The target is RuvC, a crossover junction endodeoxyribonuclease that cleaves Holliday junctions in DNA. Its site combines helical surfaces, a short stretch of strand and several loops, including the C-terminal tail.

Target sequence: MTRIIGLDPGMSKTGWAIIDMDERSNIEFLGSGTISTGNKLGMGERLHVIFEQLKKVISLYSPSEAAIEKIFVNKNPKSSLTLGYARGIVILVLEITELTMNEYDTNYVKKSITGNGHADKDQVIFMVKQIIKNLNIKCHHAADALAVAICHVYTKSSYFVR

Starting binder, a three-helix miniprotein of 91 residues: DSLLEHYRIDLSSAEGAIESLVPMMVLQRKVQHAVDDEDRRELDRIAERMNDYIMDIKKNGSVDEIREEVAEVLAEGIELLRRIERKARAQ

The two are predicted to dock like this:
């Protein structure tokens, strides 16, 4: 039994999800949520909220592995930097809590779940809800975090172990 | 023992069709990294078609207009997983 935290970093909202994986890559959903920072807070204060709340989630669930989406620095330098700050805090928490970090491209996550690396959000969310029965996730950041966690399960699958 | 040991198909209703398609897709996703590149590409093509059919069925509330297409893609998925299983046993 391996416990995985999936993460979708963001300065305003950081999504997280916790799942357990068995040896047959069956998935049990344990919890999800969103760490929100108010836009009236200073940058340091917002990063502190992410740091402390993510530490609390990790303390509560005790995952052993982490899965996170890679980012692309592109045409919007300001939003790329802001995402980089939030992501840096998430990485620091993972290091401090001794979690193994695994990174996945957005298209790889989509392809892992749906077979199509260019699937739209509705297709990805539908498959996530089919993989996890009785799922009640309302925030797309938490859903994105769960998707990358599921991608990690499938990437590590040892279904045909000799 | 078999990838398909308890797998069942029911295309008589929209719900049955989804319950046939989804377990096939989940199984394909579980094995996608244990197969060669050619089989993985075929798994991905089949999964994409199955996803499109699932979205169609959800939108329309019915499988009636695409029942034959759904049956065909499920048969393709079954044959591919059987071939993958044979290759795995030969190694």

All structures here are predicted, and every binding outcome is computed from them, not measured.

## Mutant 1

Histidine in place of Met25 and glutamine in place of Ala34, both on helix 1, likely make the binder tighter than the starting design. His25 keeps methionine's packing against target Thr114 and Met127 and adds a hydrogen bond to the Ile113 backbone. Where alanine only rested on target Phe160, Gln34 also hydrogen-bonds to the backbone of Ser157, Tyr159 and Phe160. Both edits plausibly help by satisfying exposed backbone groups. This mutant becomes the baseline, the design that receives further edits.

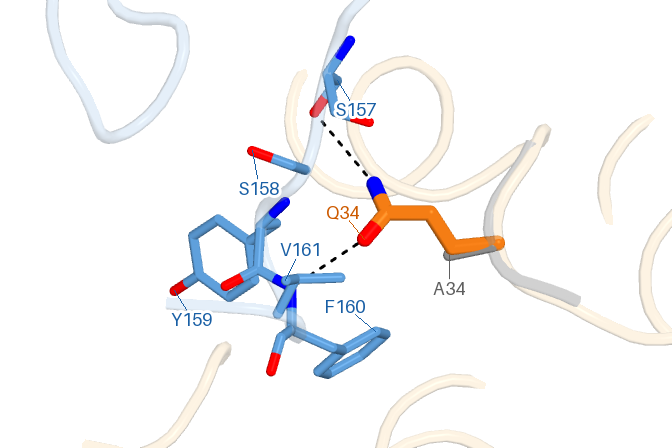
Glutamine in place of Ala34 beside target Ser157 to Val161, with the old side chain gray, the new one orange and target residues blue. Throughout, dashed lines are the polar contacts of just the one model drawn; only those that persist from model to model count as bonds in the text.

## Mutant 2

With aspartate in place of Ala47 and glycine in place of Glu48 on helix 2, predicted binding is enhanced. Asp47 settles against target Gly115, which alanine only grazed, while Gly48 gives up glutamate's hydrogen bond to target Asn116. Binder His25 gains a bond to the target's Ser112 backbone, so the pair may let the helices seat better. Both edits carry forward.

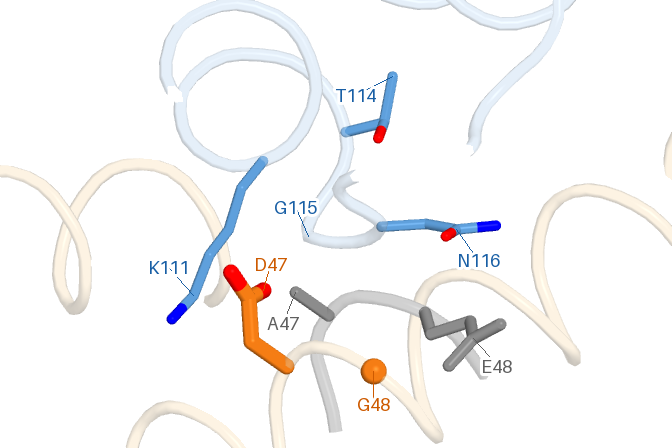
Aspartate in place of Ala47 and glycine in place of Glu48, near target Thr114, Gly115 and Asn116.

## Mutant 3

For glutamine in place of Ile18 and phenylalanine in place of Lys58, computed binding deteriorates sharply. On helix 1, Gln18 loses isoleucine's contact with target Gln130. On helix 2, Phe58 lies against target Phe126, as lysine did. Binder His25 also loses its bond to target Ser112, suggesting disturbed seating. The baseline stays.

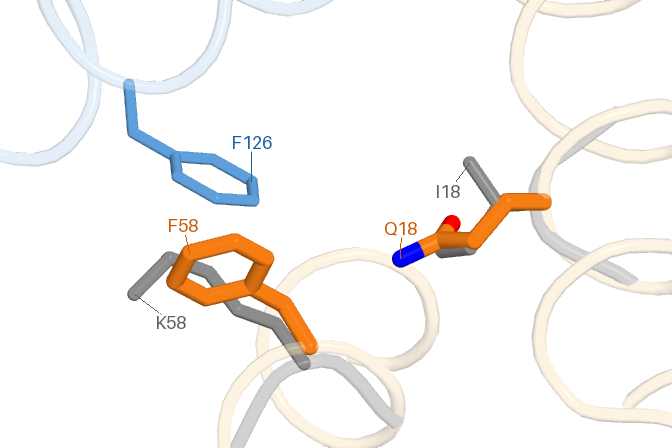
Phenylalanine in place of Lys58 and glutamine in place of Ile18, with target Phe126 and the old binder laid onto the new pose.

## Mutant 4

The sequence containing methionine in place of Lys30 and leucine in place of Lys58 is predicted to bind far more loosely. No reliable pose emerges, so the new contacts are unknown. In the baseline, Lys30 on helix 1 hydrogen-bonds to target Asn26 and the Arg24 backbone. Methionine cannot donate such bonds, though the other edit may also contribute. Neither is kept.

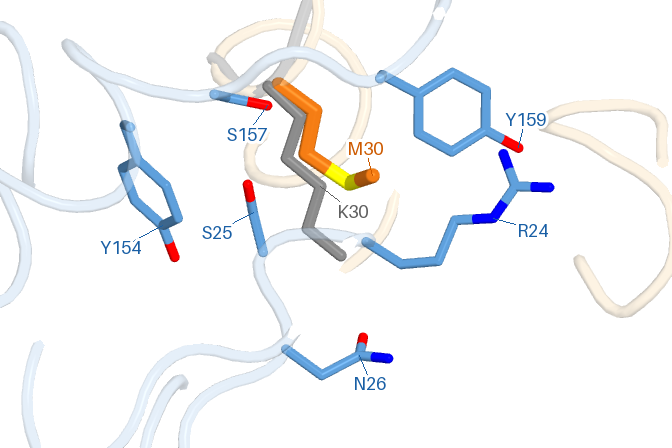
Methionine in place of Lys30, laid onto the baseline pose near target Arg24, Ser25 and Asn26.

## Mutant 5

Leucine in place of Val22 and glutamate in place of Lys58 likely make a much looser binder. On helix 1, Leu22 keeps valine's contact with target Gln130 but loses Met127, while Glu58 still meets target Phe126. Neighbouring binder residues Ile18 and His25 lose contacts, perhaps because leucine displaces the helix, although the charge reversal could also matter. The baseline stands.

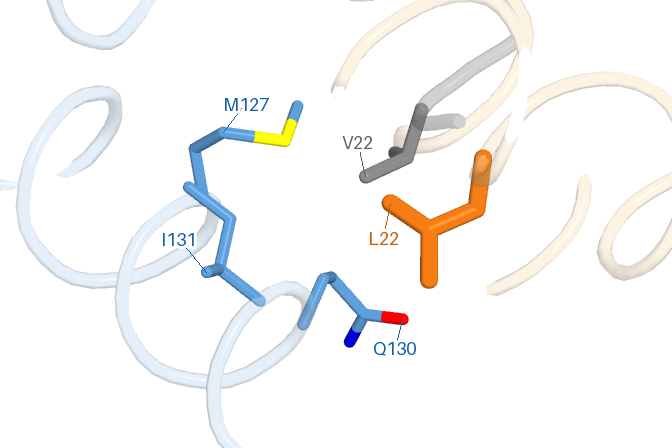
Leucine in place of Val22 beside target Met127, Gln130 and Ile131.

## Mutant 6

With tyrosine in place of Gln32, histidine in place of Asn51, alanine in place of Glu65 and glutamate in place of Ala88, modelled binding is enhanced. Tyr32 hydrogen-bonds to target Lys111, where glutamine hardly engaged. His51 on helix 2 retains asparagine's packing with target Thr114 and Asn116, adds hydrogen bonds to both and reaches Gln123. Glu88 on helix 3 stays against target Phe160 and adds a salt bridge to Arg162. Binder loop position 65 makes no lasting contact either way. The new polar pairings may share the credit, and all four edits enter the baseline.

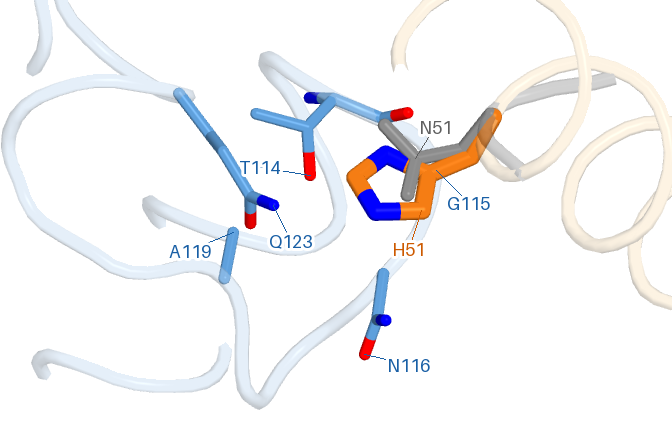
Histidine in place of Asn51 among target Thr114, Asn116 and Gln123.

## Mutant 7

For phenylalanine in place of Tyr32 and glutamate in place of Asp44, predicted binding persists about unchanged. Phe32 lacks the hydroxyl that bonded to target Lys111, while Glu44 on helix 2 preserves the salt bridge to that lysine. The tyrosine bond therefore looks dispensable here. The baseline is retained.

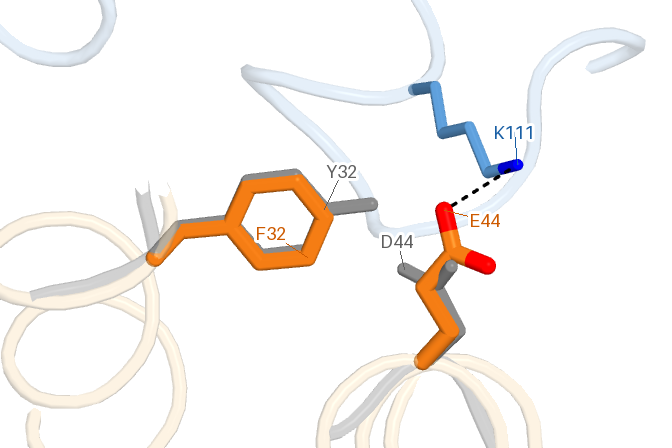
Glutamate in place of Asp44 and phenylalanine in place of Tyr32, with target Lys111.

## Mutant 8

The sequence containing leucine in place of Ile18 and aspartate in place of Arg29 is expected to bind far more loosely. Its placement is too uncertain to read contacts from. Baseline Arg29 on helix 1 lies against target Ser112 and Tyr154, a span that short, acidic aspartate may fail to cover. Leucine could also alter the fit at target Gln130. Both edits are dropped.

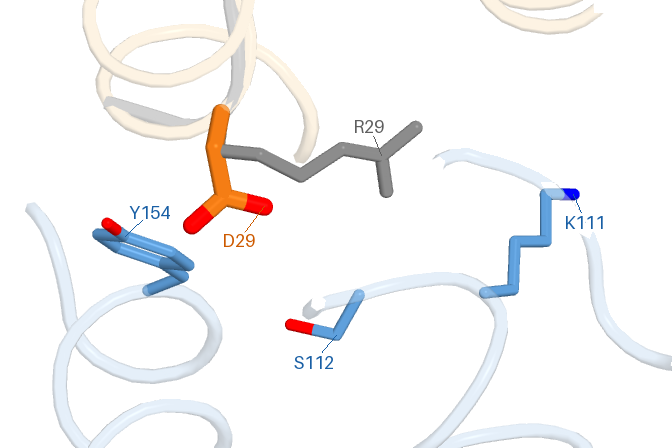
Aspartate in place of Arg29, laid onto the baseline pose near target Lys111, Ser112 and Tyr154.

## Mutant 9

Phenylalanine in place of His51 and histidine in place of Glu88 likely make the binder neither tighter nor looser. Phe51 loses histidine's hydrogen bonds but keeps its packing and adds target Ala119. His88 trades the salt bridge with target Arg162 for a bond to the Phe160 backbone. These exchanges may roughly balance, and the baseline stays.

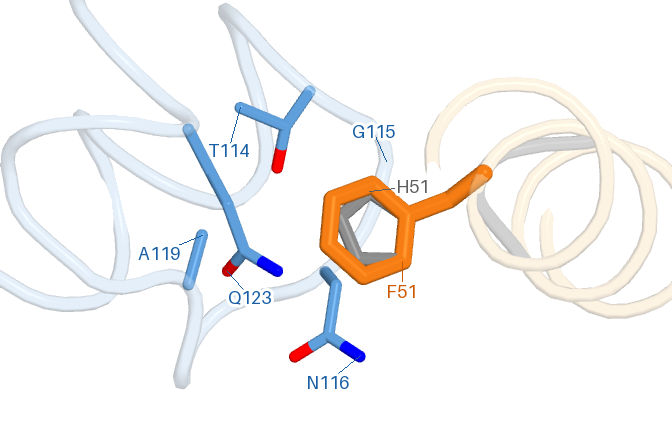
Phenylalanine in place of His51 near target Thr114, Asn116, Ala119 and Gln123.

## Mutant 10

With tryptophan in place of Val22 and leucine in place of Glu88, computed binding is greatly reduced. The complex has no dependable arrangement. Tryptophan is probably too bulky for valine's spot against target Met127 and Gln130, and leucine cannot form the salt bridge to target Arg162. Neither edit is adopted.

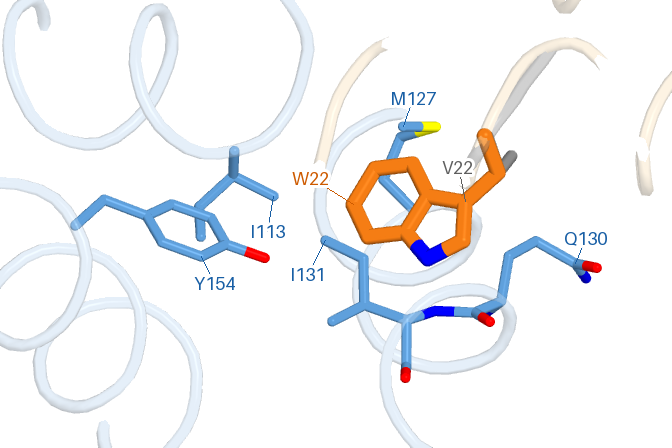
Tryptophan in place of Val22, laid onto the baseline pose near target Met127, Gln130 and Ile131.

## Mutant 11

For proline in place of Ile18 and aspartate in place of Glu88, predicted binding deteriorates severely. Asp88 keeps glutamate's contacts with target Phe160 and Arg162, whereas Pro18 loses hold of target Gln130. Proline, which tends to disrupt helices, is the likelier cause. The baseline stands.

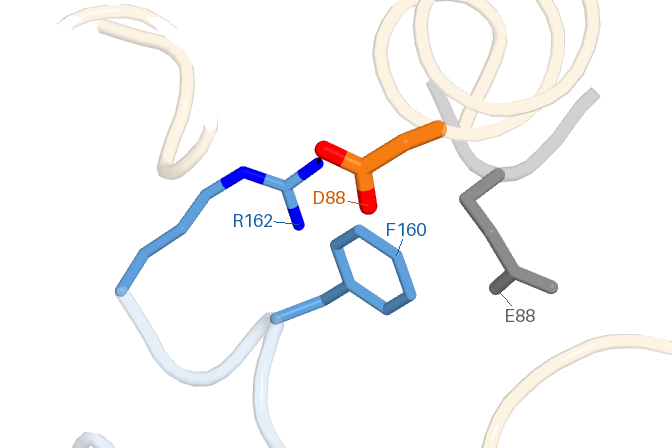
Aspartate in place of Glu88 beside target Phe160 and Arg162.

## Mutant 12

The sequence containing tyrosine in place of Ser2, glutamate in place of Lys30, leucine in place of Val31 and aspartate in place of Glu85 is predicted to bind more loosely. Glu30 loses lysine's hydrogen bonds to target Arg24 and Asn26, and the shorter Asp85 no longer reaches target Phe160. Either loss could explain the decline, since Tyr2 and Leu31 meet the target's tail much as before. None is kept.

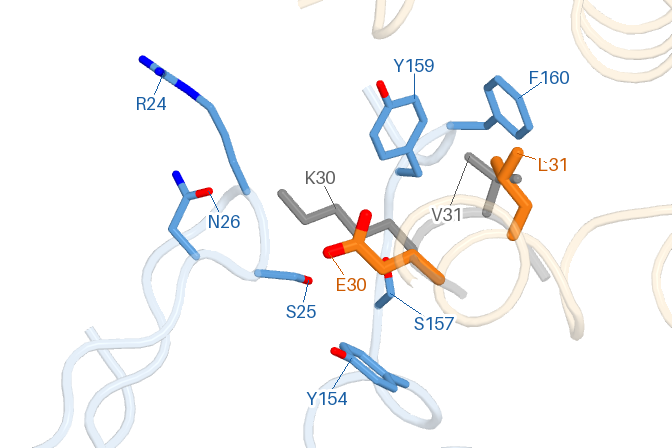
Glutamate in place of Lys30 and leucine in place of Val31, near target Arg24, Asn26, Tyr159 and Phe160.

## Mutant 13

Isoleucine in place of Val22 and tryptophan in place of His51 likely make a looser binder. Ile22 adds packing with target Ile131, and Trp51 with target Ala119 and Met127. However, the His51 hydrogen bonds vanish, as does the bond from binder His25 to target Ser112. Because phenylalanine at 51 is tolerated, excess bulk at either position is a plausible cause. The baseline stays.

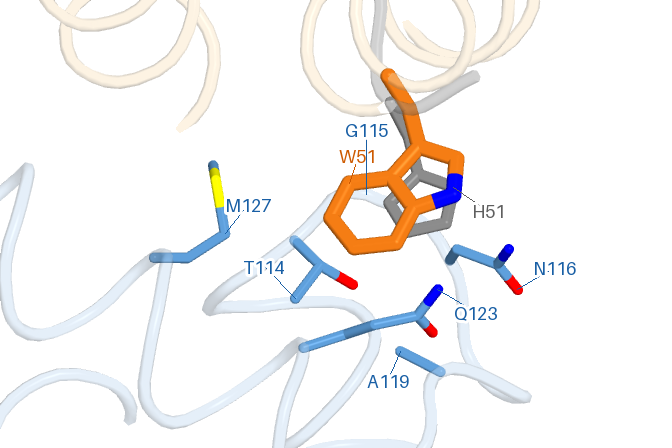
Tryptophan in place of His51 among target Thr114, Asn116, Ala119, Gln123 and Met127.

## Mutant 14

With serine in place of Arg29, histidine in place of Gln34, threonine in place of Met55 and methionine in place of Glu85, modelled binding is reduced. His34 bonds to the target's Ser157 backbone but loses glutamine's bonds to Tyr159, Phe160 and Arg162. Ser29 loses target Ser112, and Met85 loses target Phe160. Thr55 exchanges packing against target Gln123 and Met127 for a hydrogen bond to Gln123. The cost may be spread across these edits, which are all dropped.

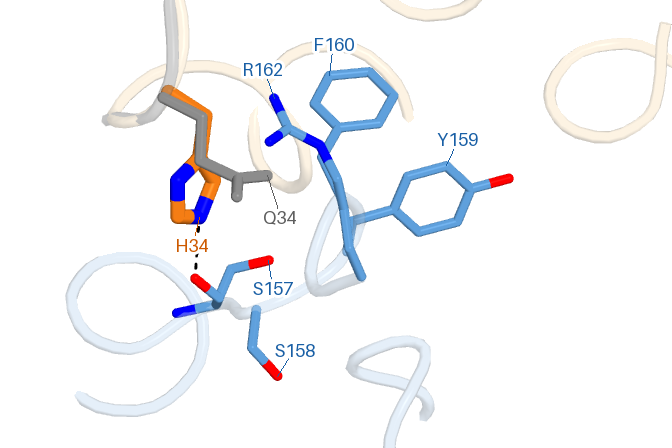
Histidine in place of Gln34 beside target Ser157 to Phe160 and Arg162.

## Mutant 15

For asparagine in place of His33 and phenylalanine in place of His51, computed binding remains about the same. On helix 1, Asn33 replaces histidine's bond to target Tyr108 with one to the Thr155 backbone. Phe51 again swaps hydrogen bonds for packing against target Ala119. The new contacts seem to compensate, and the baseline is retained.

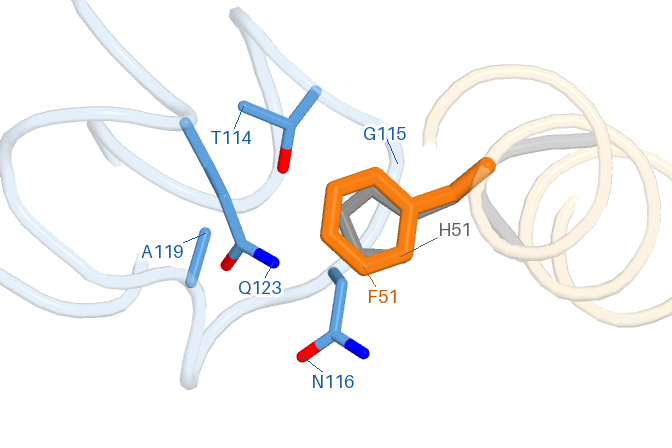
Phenylalanine in place of His51 beside target Thr114, Asn116, Ala119 and Gln123.

## What the predictions favor

The best design is mutant 6, which includes the edits of mutants 1 and 2. It has a confidently modelled interface and is predicted to bind far better than the start.

Final sequence: DSLLEHYRIDLSSAEGAIESLVPMHVLQRKVYHQVDDEDRRELDRIDGRMHDYIMDIKKNGSVDAIREEVAEVLAEGIELLRRIERKERAQ

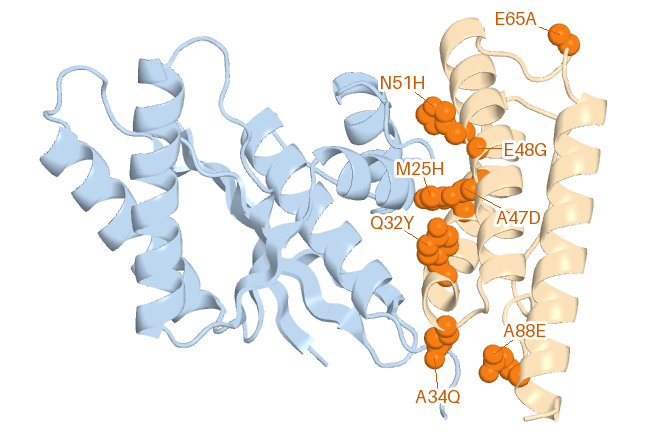
The final complex, with the target pale blue, the binder pale orange and side chains that differ from the start as orange spheres.

Every mutant combines edits, so preferences at single positions are inferences. The predictions favor side chains that hydrogen-bond to the target's backbone: binder His25 at target Ser112 and Ile113, and binder Gln34 along the tail. Binder position 51 suits a moderate ring, histidine or phenylalanine. An acid at binder position 44 pairs with target Lys111, while glutamate or histidine at 88 fits beside target Phe160.

They also favor keeping binder Ile18 and Val22 as compact packing partners for target Gln130, along with the long, basic binder residues Arg29, Lys30 and Lys58. Every mutant altering one of these is predicted to bind worse. The changes to avoid are added bulk at 22, proline within helix 1, short side chains at 29 and loss of the hydrogen-bond donor at 30.